# Reading a nanobody interface with a bacterial ester cyclase

The target, a bacterial ester cyclase: MESENEHDFDTTLATFSHPRYELIATGQVHDGEAAVREYFRASRSSFPDQRNELISLRHADDAVIVELWLLGTHLGRLGALEPTGRAFRTRMMAFFIFDDDGIVCERVYFNPGDILRQISV

The starting binder, a nanobody: EVQLVESGGGVVQPGRSLRLSCAASGFPIELKNMHWVRQAPGKGLEWIGNIFLVGITNYNPSLKSLVTISRDDSTNTLYLQMNSLRAEDTAIYYCARSDLLTAALAYLPDFFDYWGKGTLVTVSS

The site spans target strands bearing hydrophobic residues such as Met92, Phe96 and Phe98, and helices where Leu13 and Phe40 mix with charged side chains. Numbering runs sequentially along each chain, without an antibody scheme.

Every structure and binding outcome here comes from prediction, with nothing measured. Each mutant is compared with the parent, the best design so far, and all changes are in the binder.

## Phe52 to Ala, Phe111 to Trp

Q: Phe52 in CDR2 rests on target Phe96, Phe98 and Ile103, and Phe111 in CDR3 on target Arg37, Phe40 and Arg44. What if they become Ala and Trp?

A: A predicted loss, with no reliable binding pose. Ala may leave a gap or Trp may crowd the helix, but the pair cannot tell us which.

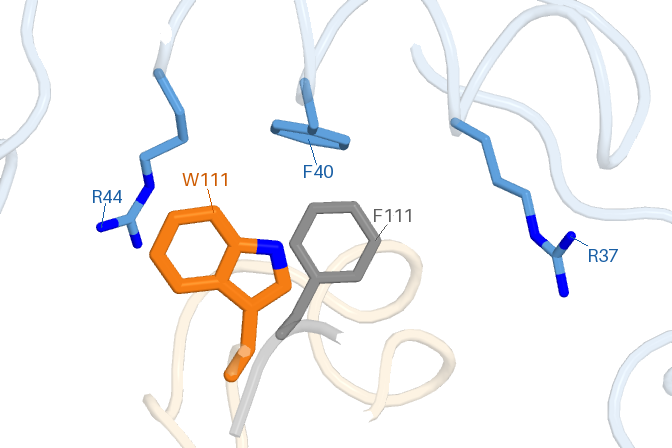
Phe111 to Trp, old side chain gray and new orange, with target Arg37, Phe40 and Arg44 in blue. Here and below, any dashes link polar atoms that lie close in one sampled model; a bond that most other predictions lack is treated as absent in the text.

## Leu101 to Lys

Q: Leu101 in CDR3 touches target Met92. How does Lys fare here?

A: Predicted binding falls, and the complex becomes uncertain. Burying a charge against the hydrophobic strands is probably costly.

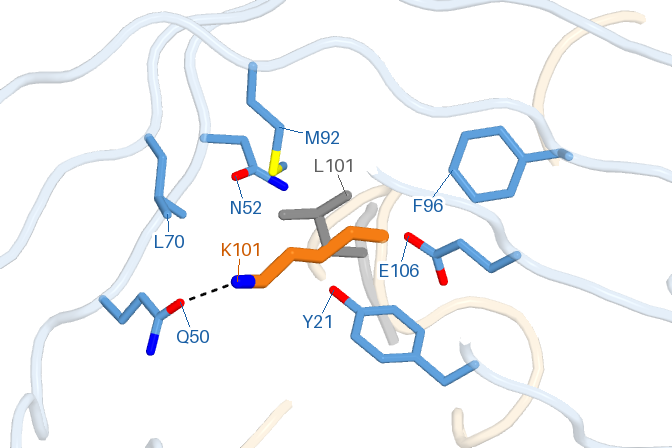
Leu101 to Lys, near target Leu70, Met92 and Phe96.

## Ile56 to Val, Asp110 to Trp

Q: Ile56 in CDR2 meets target Phe98, while Asp110 in CDR3 forms a salt bridge with target Arg37. What do Val and Trp do, respectively?

A: They bring a predicted loss and no dependable pose. Reduced packing, the missing charge or both could be responsible.

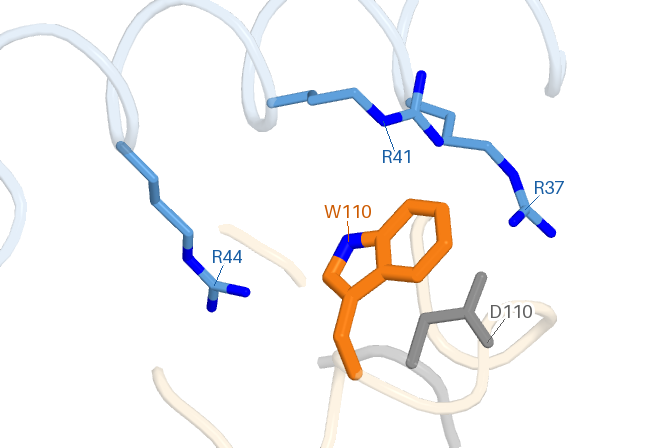
Asp110 to Trp on the parent's pose, with target Arg37, Arg41 and Arg44.

## Leu101 to His

Q: What about His in place of Leu101, against target Met92?

A: The prediction is a loss, with the binder's placement unresolved. Together with Lys, this suggests that the spot prefers a nonpolar side chain.

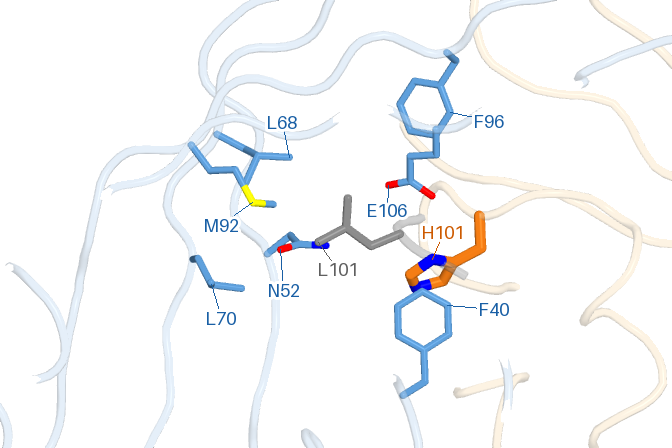
Leu101 to His, beside target Leu68, Met92 and Phe96.

## Tyr59 to Trp, Tyr107 to Leu

Q: Tyr59 in CDR2 grazes target Phe16. Tyr107 in CDR3 lies against target Leu13 and Ser17 and hydrogen-bonds to target Glu33. What follows from Trp59 and Leu107?

A: A predicted loss follows, without a trustworthy pose. Leu cannot make that hydrogen bond, although Trp may also contribute.

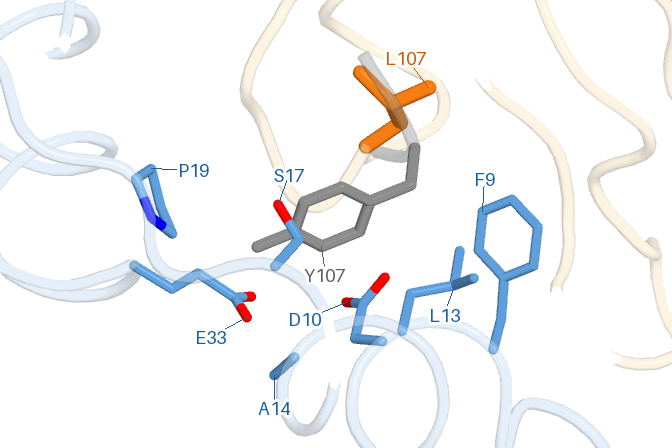
Tyr107 to Leu on the parent's pose, with target Leu13, Ser17 and Glu33.

## Asp99 to Ile

Q: Asp99 in CDR3 hydrogen-bonds to target Asn52. What happens with Ile?

A: This mutant is a predicted loss and has no settled pose. The likely cost is the hydrogen bond, which a hydrocarbon side chain cannot accept.

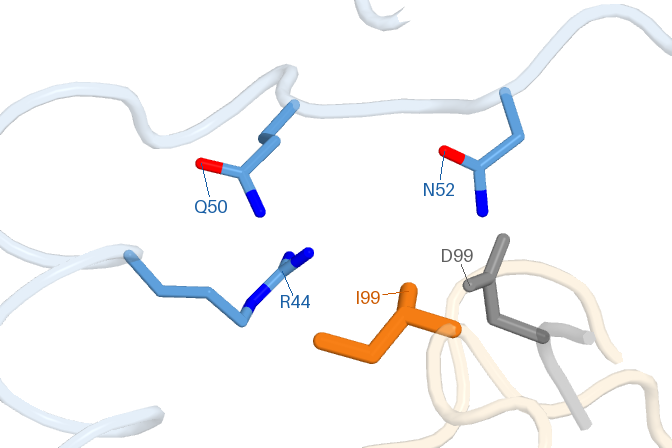
Asp99 to Ile, near target Arg44, Gln50 and Asn52.

## Ile56 to Thr, Tyr107 to Phe

Q: Ile56 touches target Phe98, and Tyr107 bonds to target Glu33. Suppose they become Thr and Phe?

A: Expected binding drops, leaving the pose in doubt. Phe lacks Tyr's hydroxyl and Thr brings polarity to an aromatic contact, so either could explain the loss.

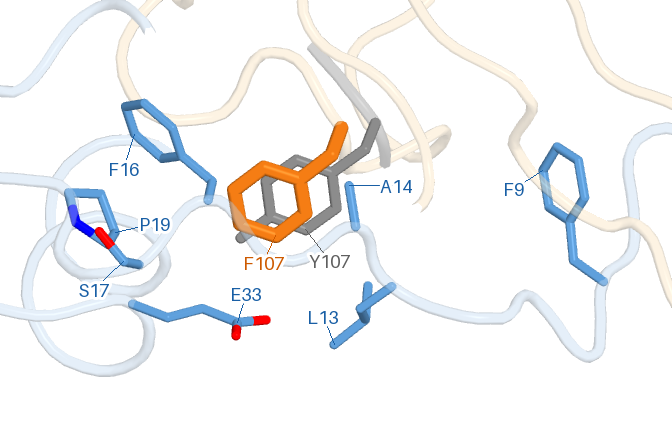
Tyr107 to Phe, beside target Leu13, Ser17 and Glu33.

## Phe52 to Tyr, Thr102 to Ser

Q: Phe52 sits among target Phe96, Phe98 and Ile103, and Thr102 in CDR3 touches target Phe40. How do Tyr and Ser compare?

A: The pair gives a predicted loss and an uncertain complex. Tyr may bury an unpaired hydroxyl, while Ser gives up a methyl group that may help packing.

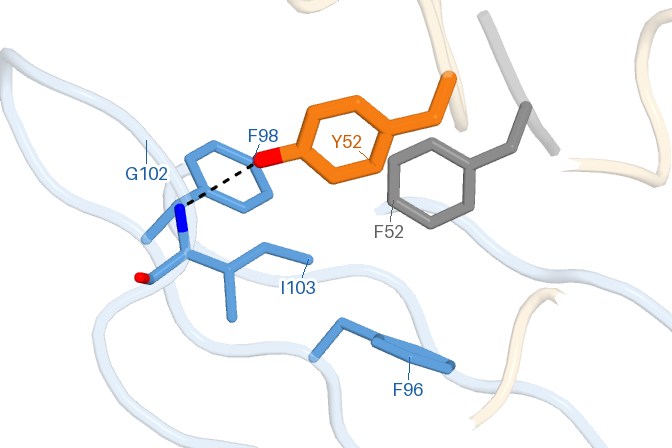
Phe52 to Tyr, among target Phe96, Phe98 and Ile103.

## Thr102 to Asn, Ala104 to Trp

Q: In CDR3, Thr102 meets target Phe40 and Ala104 meets target Pro19. What comes of Asn102 with Trp104?

A: A loss is predicted, and no clear pose emerges. Trp may be too bulky, or Asn too polar for the neighboring ring.

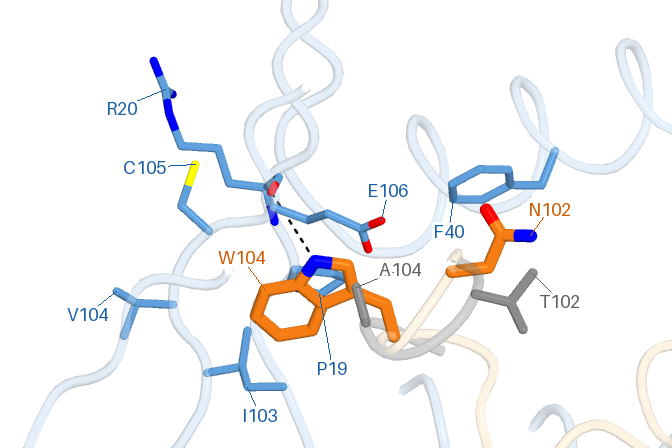
Thr102 to Asn and Ala104 to Trp, near target Pro19, Phe40 and Glu106.

## Leu53 to Tyr

Q: Leu53 in CDR2 leans on target Val64 and Phe96. What does Tyr do there?

A: It produces a predicted loss, with no reliable placement. A long, rigid ring with a polar tip plausibly fits this hydrophobic surface poorly.

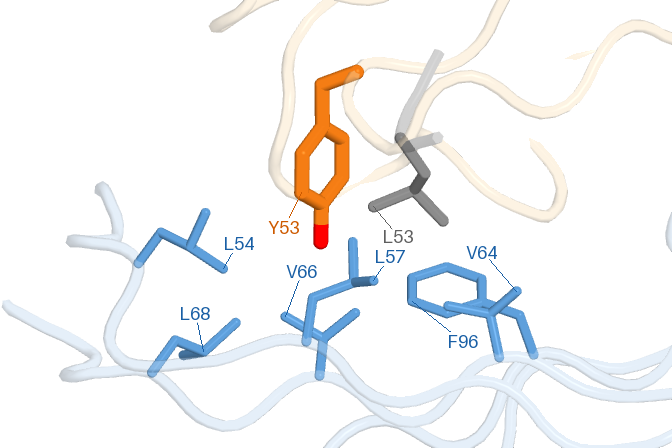
Leu53 to Tyr, beside target Leu57, Val64 and Phe96.

## Leu108 to Ser

Q: Leu108 in CDR3 lies against target Asp10, Glu33 and Arg37. How does Ser fare among these charges?

A: The result is a predicted loss and an unresolved pose. Ser may be too short to replace Leu's packing with a polar contact.

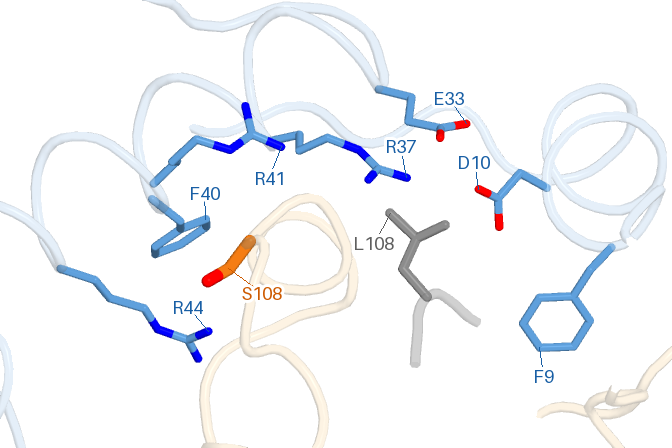
Leu108 to Ser on the parent's pose, with target Asp10, Glu33 and Arg37.

## Leu53 to Pro, Tyr107 to Arg

Q: Leu53 contacts target Val64 and Phe96, and Tyr107 contacts target Leu13, Ser17 and Glu33. What if they become Pro and Arg?

A: Modelled binding declines, with no convincing complex. Pro may distort CDR2, and Arg, though opposite in charge to target Glu33, may not replace the ring's packing.

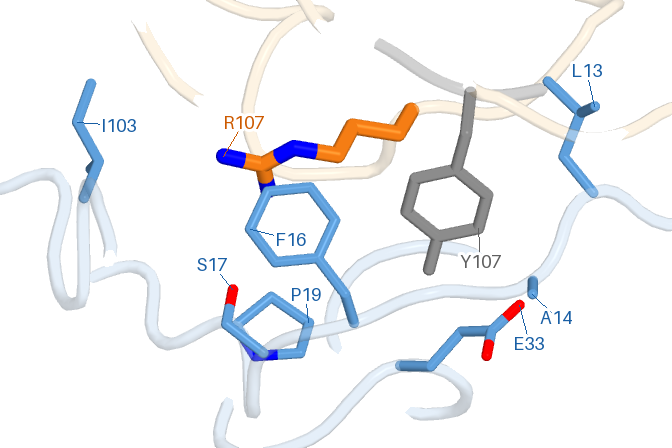
Tyr107 to Arg, near target Leu13, Ser17 and Glu33.

## Leu108 to Pro

Q: What does Pro do in place of Leu108, beside target Asp10, Glu33 and Arg37?

A: It registers a predicted loss, its pose uncertain. Pro restricts the backbone and offers no polar group, which may suit neither the loop nor its neighbors.

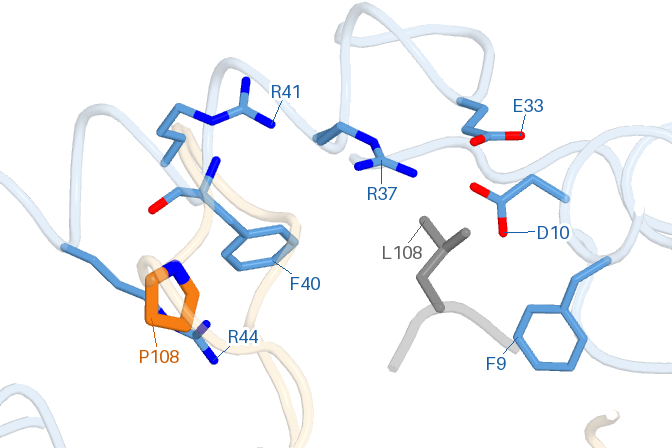
Leu108 to Pro on the parent's pose, with target Asp10, Glu33 and Arg37.

## Asn58 to Tyr, Leu108 to Tyr

Q: Asn58 in CDR2 brushes target Asp101, Gly102 and Ile103, while Leu108 meets target Asp10, Glu33 and Arg37. What if both become Tyr?

A: A predicted loss, and the binder cannot be placed reliably. Either ring might crowd its surroundings.

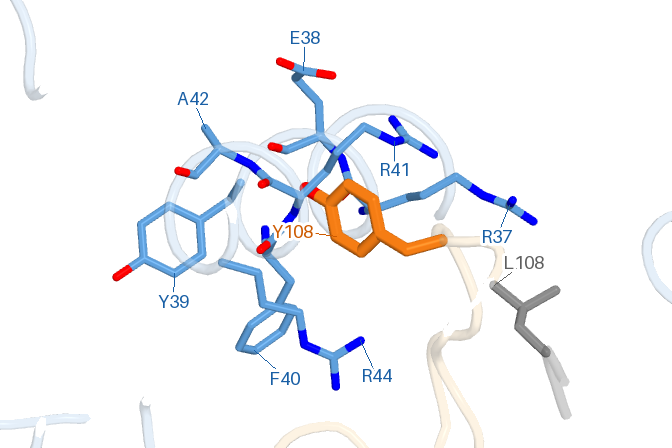
Leu108 to Tyr on the parent's pose, with target Arg37, Phe40 and Arg41.

## Val54 to Gly, Leu108 to Asn

Q: Val54 in CDR2 rests on target Leu57 and His59, and Leu108 on target Asp10, Glu33 and Arg37. How do Gly54 and Asn108 fare?

A: They give a predicted gain, and this mutant replaces the starting design as parent. Asn108 hydrogen-bonds to target Glu33, while Gly54 only skims Val's former partners. Binder Asn58 settles against target Gly102, and binder Leu53 leaves target Phe96.

Asn may offer a polar reach that Ser and Pro lack, without Tyr's bulk. Gly may instead help by letting CDR2 shift, so neither change earns the credit alone.

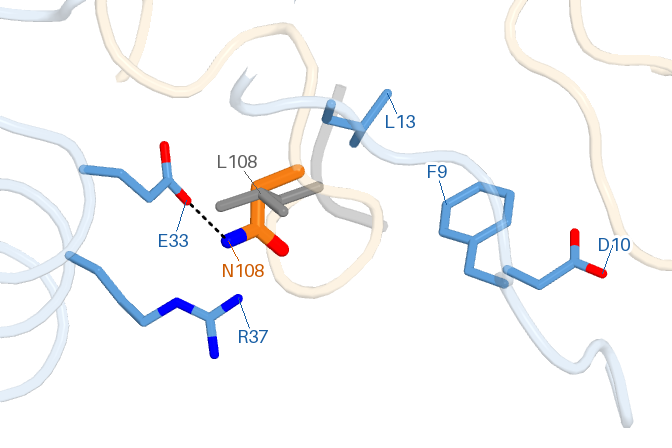
Leu108 to Asn, near target Asp10, Glu33 and Arg37.

## Leu53 to Ile, Leu100 to Ile

Q: Leu53 now touches target Leu57, and Leu100 in CDR3 touches target Phe96. What if both become Ile?

A: Predicted binding improves, and both changes carry forward. Ile53 contacts target Leu54 as well as Leu57, whereas Ile100 makes only glancing contacts. Binder Leu101 adds packing against target Asn52 and Leu68, although binder Asp110 comes near the like-charged target Glu6.

Branching closer to the backbone may fit the loops better to the strands while preserving hydrophobicity. Which change matters more remains open.

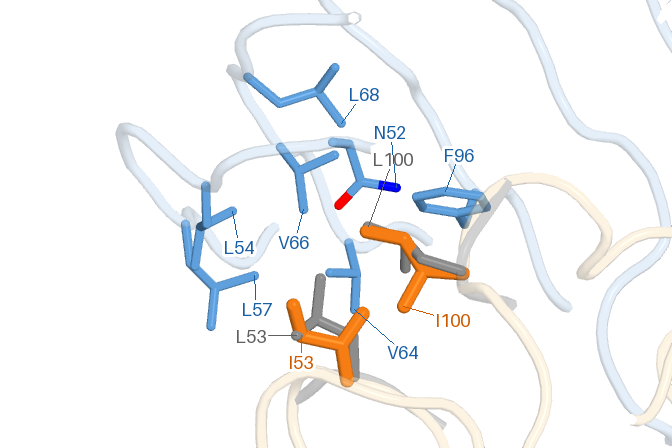
Leu53 to Ile and Leu100 to Ile, with target Asn52, Leu54, Leu57 and Phe96.

## Ala103 to Gly, Phe111 to Ile

Q: Ala103 in CDR3 touches target Phe96 and hydrogen-bonds through its backbone to target Glu106. Phe111 lies on target Phe40 and Arg44. What do Gly103 and Ile111 do?

A: The outcome is a predicted loss, so the parent stays. Neither new residue keeps a steady contact, though binder Asp110 regains its salt bridge with target Arg37. Reduced packing or a more flexible loop probably outweighs that bridge.

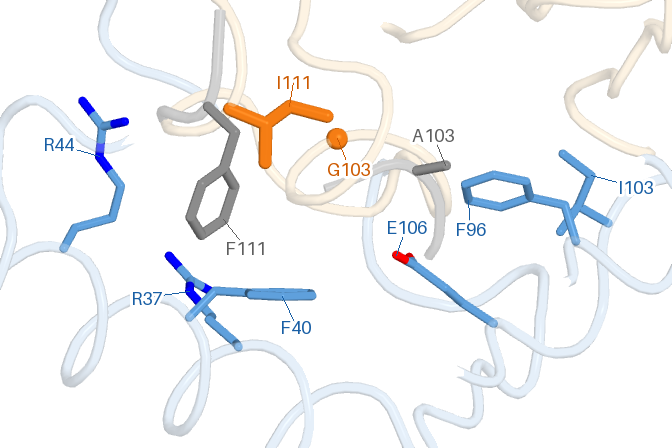
Ala103 to Gly and Phe111 to Ile, with target Phe40, Arg44, Phe96 and Glu106.

## Asp110 to Glu

Q: Asp110 sits near target Glu6, and its backbone hydrogen-bonds to target Arg44. What happens with Glu, one carbon longer?

A: A gain is predicted, and the change is kept. Glu110 lies against target Arg41 and forms a salt bridge with it. Binder Phe111 trades target Arg44 for Arg41, binder Ile100 takes over from Leu101 against target Asn52, and binder Trp47 leaves target Phe9. The extra length probably lets the acid reach a positive partner and escape a negative neighbor.

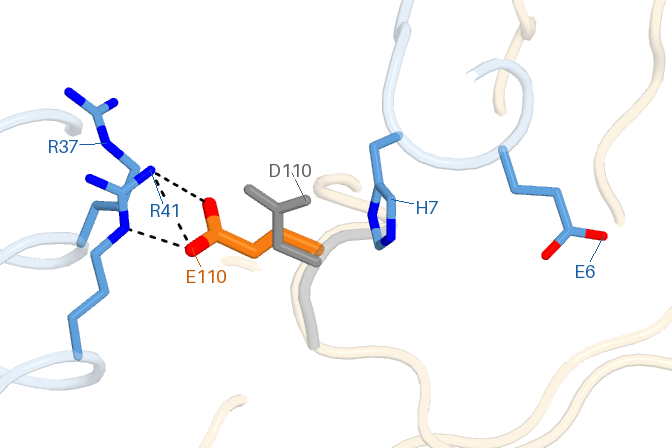
Asp110 to Glu, near target Glu6, Arg37 and Arg41.

## The resulting design

The best design carries Leu53 to Ile, Val54 to Gly, Leu100 to Ile, Leu108 to Asn and Asp110 to Glu. It shows a large predicted gain over the start, with a confidently modelled interface.

Its sequence: EVQLVESGGGVVQPGRSLRLSCAASGFPIELKNMHWVRQAPGKGLEWIGNIFIGGITNYNPSLKSLVTISRDDSTNTLYLQMNSLRAEDTAIYYCARSDILTAALAYNPEFFDYWGKGTLVTVSS

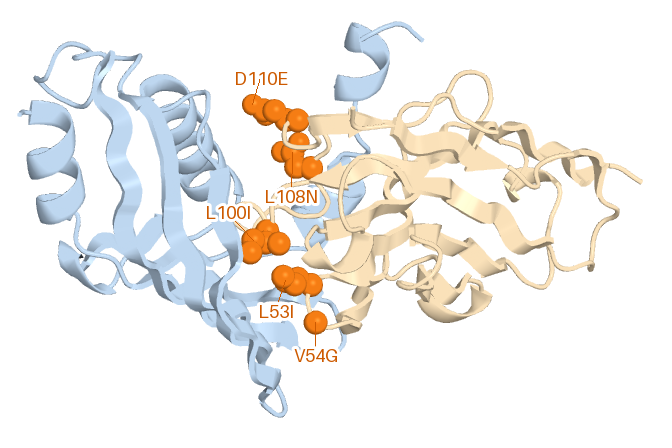
The final complex, target pale blue and binder pale orange, with side chains that differ from the start as orange spheres.

## What this target wants

Against the target's strands, the predictions favor well-fitted hydrophobic side chains: binder Phe52 on target Phe96, Ile53 on target Leu54 and Leu57, Ile56 on target Phe98, and Leu101 on target Leu68 and Met92. Small binder Ala103 and Ala104 hydrogen-bond through their backbones to target Glu106.

On the helices, they favor binder Thr102, Leu105 and Phe111 around target Phe40, and Tyr107 against target Leu13 and Glu33. The preferred acids have partners within reach: binder Asp99 with target Asn52, and Glu110 with target Arg41. Binder Asn108 is favored in combination with Gly54.

In the binder, the predictions argue against Lys or His at 101, Ile at 99, Tyr at 53, and Ser or Pro at 108. Replacing the aromatics at 52, 107 or 111 also looks unfavorable, though that evidence comes only from paired changes.